# Fitting a Minibinder to a Bacterial Macro Domain

How can a helical binder grip a surface made mostly of loops? This site on a bacterial macro domain-containing protein mixes three kinds of chemistry: a run of glycines that offers only backbone, scattered hydrophobic side chains, and positively charged arginines. A 79-residue minibinder faces them with its second and third helices.

Target sequence: MSIKIIQGDITSAAVDAIVNAANPTMLGGGGVDGAIHRAAGPQLLEACRKVPVINGVRCPFGEARITTAGKLPAKFVIHTAGPIYSQSAVPAEVLASSYRNALRLALGNGCKSIALPAISCGVYGYPLDEAAKIAVNVCLEGEFKCLDKIFYLFSEEVANVWLRELNRSM

Starting binder sequence: GVFREVIDLLDRLMDRLDEEFRAAAVWVRDLLRYALRNPDDPRMREYAAENAAYNLELLAKEGYISEEQADRLIRRLYQ

Computed backbone of the complex, before any changes:
Amino acid sequence: MSIKIIQGDITSAAVDAIVNAANPTMLGGGGVDGAIHRAAGPQLLEACRKVPVINGVRCPFGEARITTAGKLPAKFVIHTAGPIYSQSAVPAEVLASSYRNALRLALGNGCKSIALPAISCGVYGYPLDEAAKIAVNVCLEGEFKCLDKIFYLFSEEVANVWLRELNRSM
Amino acid sequence: GVFREVIDLLDRLMDRLDEEFRAAAVWVRDLLRYALRNPDDPRMREYAAENAAYNLELLAKEGYISEEQADRLIRRLYQ
């Protein structure tokens, strides 16, 4: 299948699953998480509240959870909590796990296309070059070759970093 | 300042909150504490304020605090 880079708003992605850069509570927040909840409407929060709380969180760092998508032009939202870079002992492993688990949930739910943000690259502070390498390398794993992967990246700076990494890796 | 005021509020509510809201309160409190310890990171401060505001609205909607109290704190979080 493919990996595409779009500078654009992930809430407009017409795909089977939209990935949300969530926090571990899954109850909404700032950044892309807030934008996704605003665009999806209240049904998304209702779906998130049904995810069980285990050991104080709904979605531990590096894990993923799937919900319906409310008013988004997708069938599902896949929520993942990427690492807070400065607080994680193993941020590269956690970030790769976030991407891998999100892609696996998409496959397990019959998705053919998935829209991805730059997980942990906003206020969570993941250095762009390092995050792009991890994101692209995980998306290129043979397990995920059947998925169309589309990165919706907010800024020209982030999109250019992802494009350079994709070109280097292909 | 307002970050400490929200932290104190969440601490006072902690034993009264159902598990799903207690977990969110702990996470928001820790995020606010992190932002206070890292004053040279204005993006993290903005993110902490947004998360606190969102969770204050949720707590008010669920009846743990008044809408007036939530609105007052939220306005200050964005100053």

Every structure and outcome here comes from a computer prediction, with nothing measured in a laboratory. Each variant carries substitutions in the binder and is compared with the working design, meaning the best one so far.

## 1. Y34R

True or false: the Y34R variant is predicted to bind less tightly than the starting design. False; it is predicted to bind more tightly, and it becomes the working design.

On the binder's second helix, Tyr34 rests against the target's Gln87, whereas arginine only grazes Ile84 and Gln87. Elsewhere, binder Glu19 and Asn51 gain hydrogen bonds to the backbone of target Gly56 and Gly30, respectively, and binder Glu20 settles against target Arg58. Binder Tyr47 loses its hydrogen bond to target Tyr124. The gain may come from this wider adjustment more than from the arginine's own contacts.

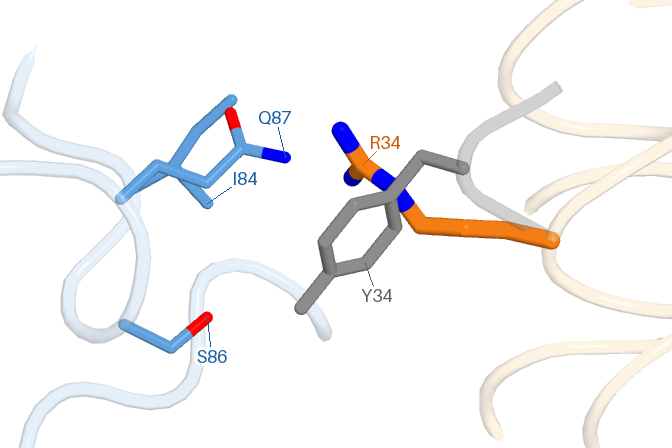
Y34R near target Ile84, Ser86 and Gln87, with the old side chain in gray, the new one in orange and target residues in blue. These views use one predicted model apiece and draw its polar contacts as dashes; some don't hold up in repeat predictions, and the text doesn't count them.

## 2. M44I

Would you expect the M44I variant to bind less or more avidly than the working design? About equally, by prediction, so Met44 stays.

On the third helix, methionine and isoleucine both just brush the target's Val123. Exchanging one hydrophobic shape for another probably matters little at so light a contact.

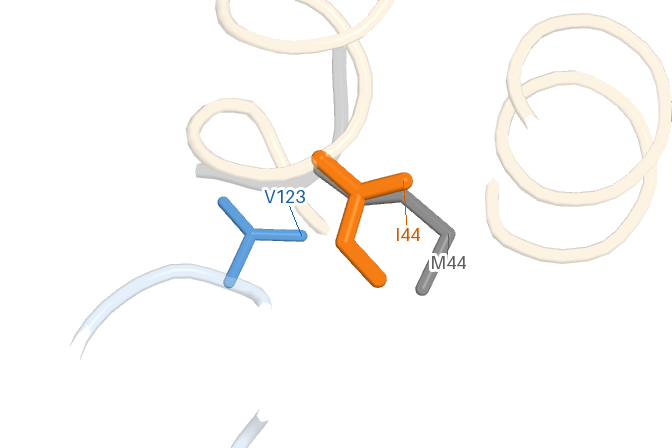
M44I beside target Val123.

## 3. Y47F

Is any binding benefit predicted from Y47F? No real benefit and no real harm, so Tyr47 stays.

This third-helix tyrosine lies against the target's Gly30, Val123 and Tyr124. Phenylalanine lacks the hydroxyl and keeps the Gly30 and Val123 contacts. The hydroxyl makes no hydrogen bond to the target in the working design, which suggests that the ring does most of the work.

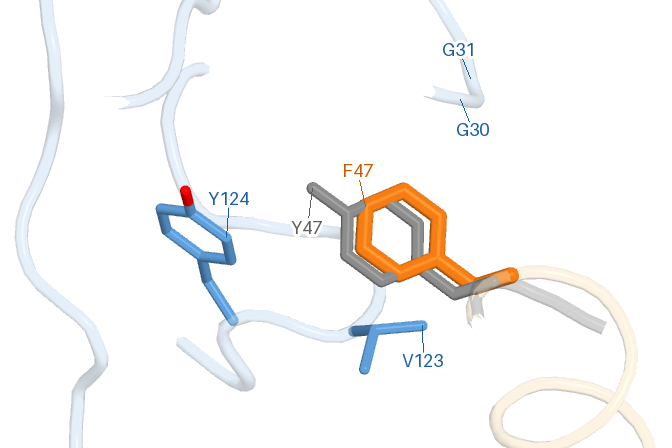
Y47F among target Gly30, Gly31, Val123 and Tyr124.

## 4. E20I and Y47L

True or false: pairing E20I with Y47L weakens predicted binding. True, and neither substitution is kept.

Glu20, on the binder's second helix, forms salt bridges with the target's Arg49 and Arg58, which uncharged isoleucine cannot do. Leucine at binder position 47 remains hydrophobic but lacks the flat ring. The variant cannot be placed reliably on the target, so its contacts are unknown, and either loss could be responsible.

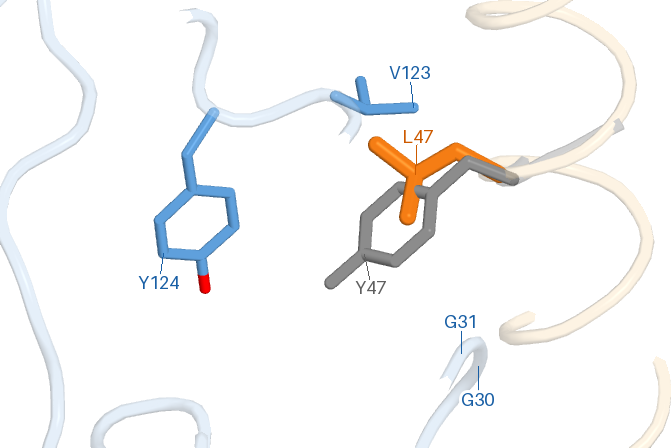
Y47L near target Gly30, Gly31, Val123 and Tyr124, with the variant overlaid on the earlier design's pose.

## 5. Y47W

Does the Y47W variant bind less or more avidly in the prediction? Less avidly, so the working design stands.

Tryptophan keeps an aromatic face but enlarges it, and no dependable bound arrangement emerges. Since phenylalanine is tolerated, the space beside the target's Gly30, Val123 and Tyr124 may suit a single ring better than a fused pair.

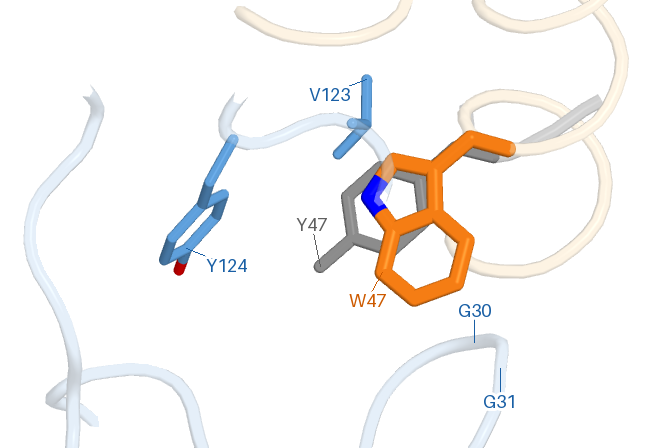
Y47W with target Gly30, Gly31, Val123 and Tyr124.

## 6. E19I and R34H

Does any binding benefit come from E19I with R34H? None. The pair is a predicted liability and is dropped.

Glu19, on the binder's second helix, hydrogen-bonds to the backbone of target Gly56, and isoleucine's side chain has no polar group to take over. Histidine is shorter than binder Arg34 and usually neutral, altering what faces target Ile84 and Gln87. The variant's placement is uncertain, and the two effects cannot be separated.

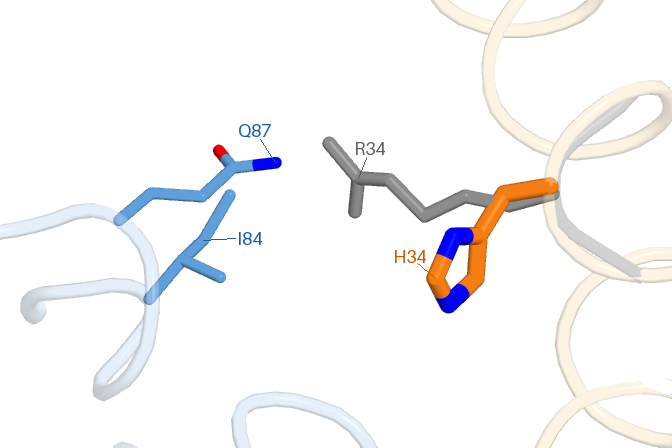
R34H near target Ile84 and Gln87, with the variant overlaid on the earlier design's pose.

## 7. E19F

True or false: the E19F variant is modelled as binding less tightly than the working design. True, and by a wide margin, so Glu19 stays.

A bulky nonpolar ring replaces the carboxylate beside the target's Gly56 backbone. The modelled complex is too uncertain to show new contacts, but the poor results for both hydrophobic replacements suggest that this loop prefers a hydrogen-bonding partner.

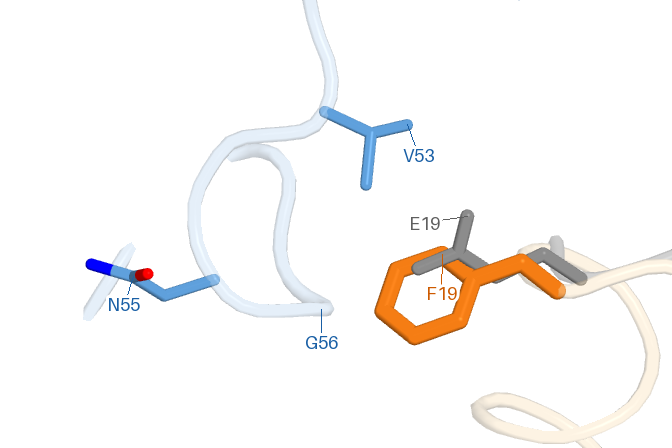
E19F beside target Val53, Asn55 and Gly56.

## 8. E20F

Can you tell whether E20F makes binding less or more avid? Far less avid, according to the prediction, and the substitution is discarded.

Binder Glu20 lies along target Arg58 and pairs its charge with both Arg49 and Arg58. An aromatic ring can in principle stack on arginine, but no trustworthy arrangement appears here. Lost charge pairing is a likely cause, perhaps compounded by bulk.

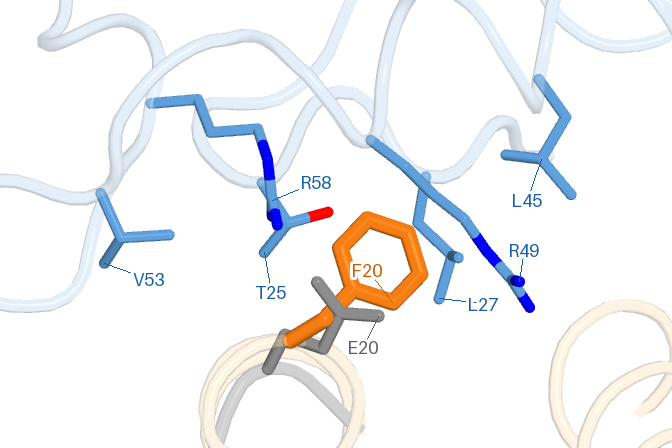
E20F among target Leu27, Arg49, Val53, Arg58 and their neighbors.

## 9. E20N

Is there any binding benefit from E20N? None; it is predicted to weaken binding, so Glu20 remains.

Asparagine is polar, but it is neutral and shorter than glutamate, so it cannot reproduce the salt bridges to target Arg49 and Arg58. Its actual contacts are unresolved. Polarity alone appears insufficient here.

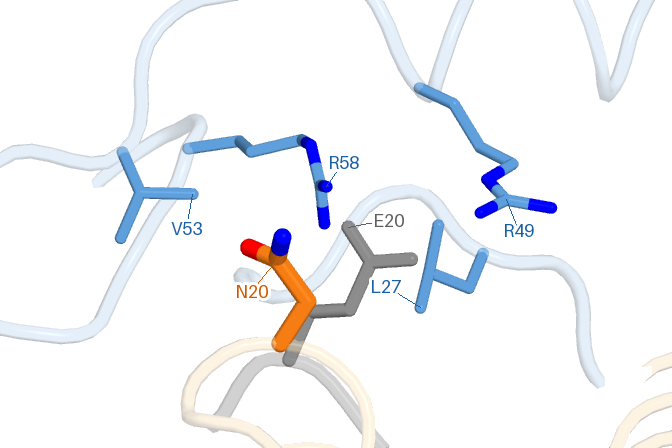
E20N near target Leu27, Arg49, Val53 and Arg58.

## 10. Y54W

True or false: Y54W loosens the binder's predicted hold on the target. False; the predicted hold tightens, and Trp54 joins Arg34 in the working design.

On the third helix, Tyr54 contacts the target's Leu27, Gly28 and His37 and hydrogen-bonds to His37. Tryptophan gives up that bond and the Leu27 contact, spreads across Gly28, Gly29, Gly34 and His37, and hydrogen-bonds to the Gly29 backbone. Glycines leave their backbone accessible, which plausibly suits a broad, flat ring carrying its own hydrogen-bond donor.

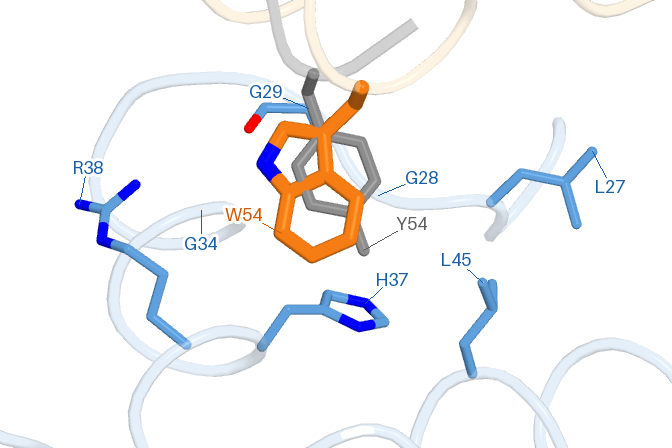
Y54W with target Leu27, Gly28, Gly29, Gly34, His37 and nearby residues.

## 11. Y47T and E50V

With Y47T and E50V together, is binding expected to be less or more avid? Much less avid, and neither is carried forward.

Threonine removes the binder's ring from beside target Gly30, Val123 and Tyr124. Valine replaces binder Glu50, which lies against target Gly30 and hydrogen-bonds to the Gly31 backbone. Both newcomers also branch close to the backbone, a shape that helices tend to disfavor. With two changes and no reliable placement, the cause remains open.

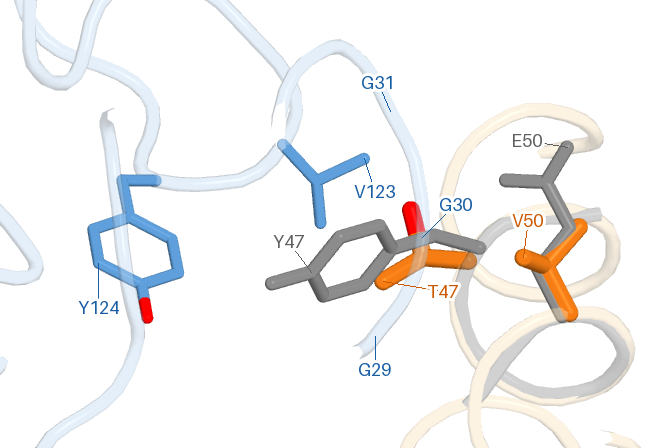
Y47T and E50V near target Gly29, Gly30, Gly31, Val123 and Tyr124, with the variant overlaid on the earlier design's pose.

## 12. E50L

Does E50L bring any binding benefit? None. It is a large predicted liability, so Glu50 stays.

Leucine meets the target's Val123 but gives up glutamate's contact with Gly30 and its bond to the Gly31 backbone. Other contacts shift too: binder Tyr47 leaves target Gly30 and hydrogen-bonds to Tyr124, while binder Trp27 exchanges target Tyr124 for Thr25. A new hydrophobic contact apparently cannot replace a polar anchor on the glycine loop.

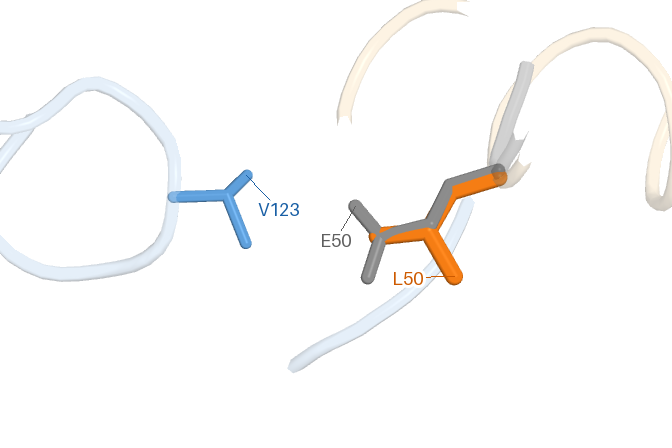
E50L beside target Val123, with the old binder overlaid on the new pose.

## 13. L58Y

True or false: the L58Y variant has weaker computed binding than the working design. True, so Leu58 is retained.

At this third-helix position, both leucine and tyrosine sit against the target's Leu27. The contacts do not explain the decline, though the larger, more polar side chain may fit less comfortably.

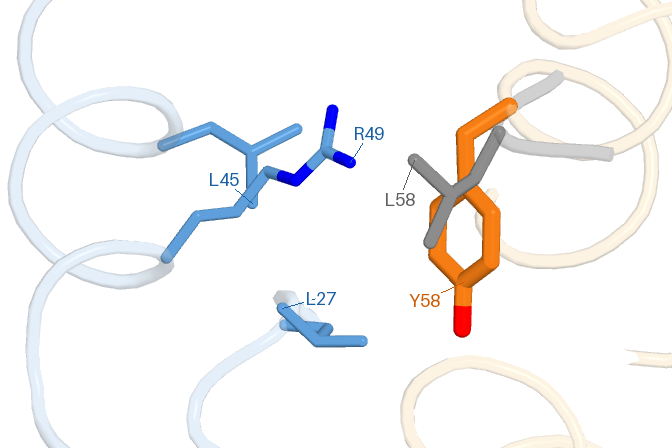
L58Y near target Leu27, Leu45 and Arg49.

## 14. E20M and R34N

Would you expect E20M with R34N to bind less or more avidly? Far less avidly, by prediction, and both are set aside.

Methionine has roughly glutamate's reach but no charge for target Arg49 and Arg58. Asparagine shortens the binder side chain that skims target Ile84 and Gln87. No credible bound structure emerges. The result agrees with the other losses of Glu20, although R34N may contribute.

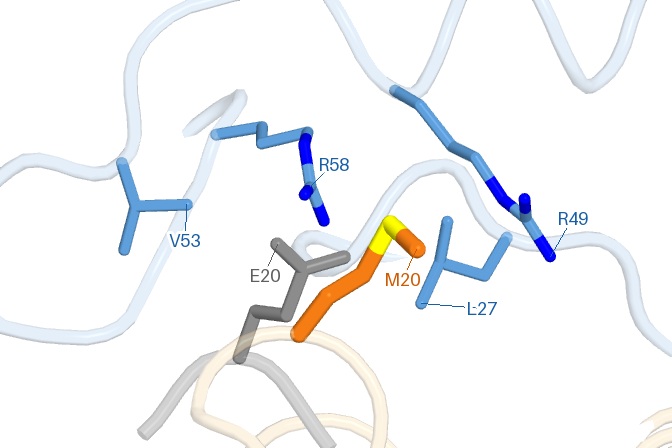
E20M among target Leu27, Arg49, Val53 and Arg58.

## 15. A23G

Is there any binding benefit from A23G? Yes, a predicted benefit, and Gly23 enters the working design.

Ala23, on the second helix, presses against the target's Gly56, whereas glycine only skims Thr25 and Gly56. Binder Trp27 gains contact with target Thr25, and binder Tyr47 and Asn51 gain hydrogen bonds to target Tyr124 and Asn23, respectively. Binder Glu20 loses its close packing with target Arg58 but keeps the salt bridge. Glycine usually costs helix stability, but removing the methyl group may let neighboring residues seat better.

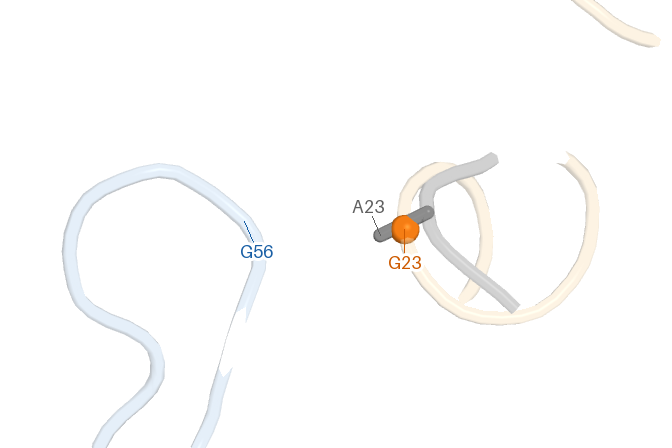
A23G beside target Gly56.

## 16. E20D

True or false: the E20D variant is predicted to bind less tightly than the working design. True, so Glu20 is kept.

Aspartate preserves the negative charge but is one methylene shorter. It holds the salt bridge to target Arg58 and loses the one to Arg49, suggesting that this position needs reach as well as charge.

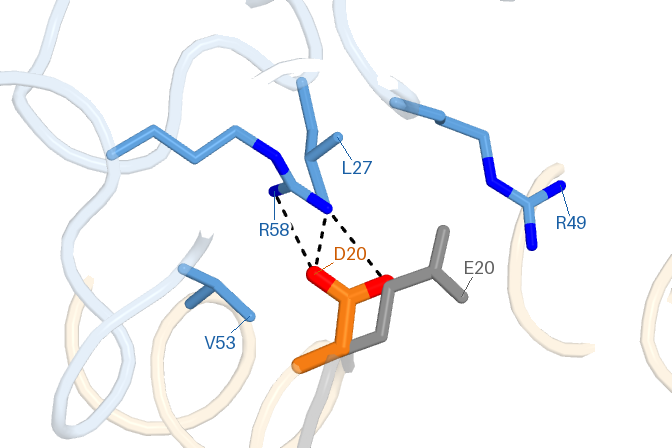
E20D near target Leu27, Arg49, Val53 and Arg58.

## 17. F21M and E62D

Do F21M and E62D together make binding less or more avid? More avid, in the prediction, and both are carried forward.

On the second helix, Phe21 leans on the target's Arg49, while methionine only lightly meets Leu27 and Arg49. On the third, Asp62 preserves Glu62's salt bridge to Arg49. Binder Glu19 gains a hydrogen bond to the target's Asn55 backbone, binder Glu20 nestles against target Leu27 and Arg58, and binder Ala24 loses its packing against target Thr25. Smaller side chains around Arg49 may allow a closer fit, but neither substitution can be credited alone.

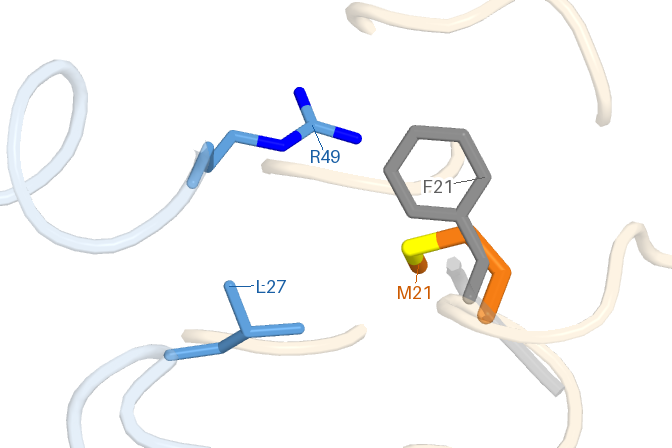
F21M beside target Leu27 and Arg49.

## What the predictions favor

The best design overall combines F21M, A23G, Y34R, Y54W and E62D. Its interface is modelled with confidence, and its predicted binding is far better than the starting design's.

Final binder sequence: GVFREVIDLLDRLMDRLDEEMRGAAVWVRDLLRRALRNPDDPRMREYAAENAAWNLELLAKDGYISEEQADRLIRRLYQ

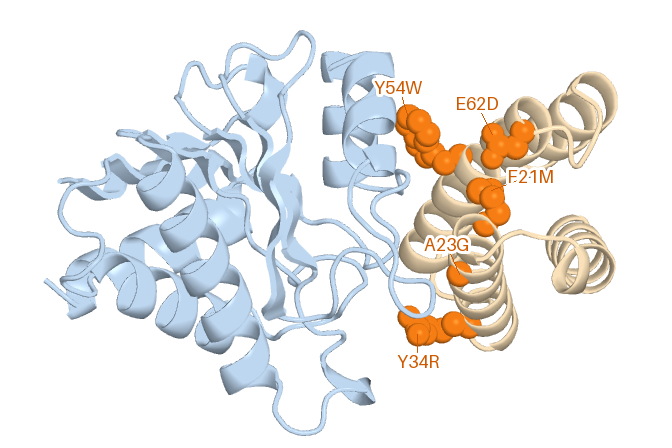
The whole final complex, with the target in pale blue, the binder in pale orange and side chains that differ from the start as orange spheres.

The predictions favor acidic side chains at the polar anchors. Binder Glu20 has the charge and length to span target Arg49 and Arg58, and binder Asp62 also pairs with Arg49. Binder Glu19 hydrogen-bonds to the target backbone at Asn55 and Gly56, as binder Glu50 does at Gly31.

They also favor rings sized to their surroundings: tryptophan at binder position 54 over the glycine loop, and tyrosine or phenylalanine at 47 beside target Val123. Leucine suits position 58, against target Leu27 and Leu45. Binder Trp27 makes broad contact, including target Pro24, Phe61 and Tyr124, although no variant tests it. Around this core, the preferred binder residues are Gly23, Met21 together with Asp62, and Arg34, which ends up hydrogen-bonded to target Gln87.

The predictions argue against neutralizing or shortening binder Glu20, making positions 19 or 50 hydrophobic, and placing tryptophan at 47 or tyrosine at 58.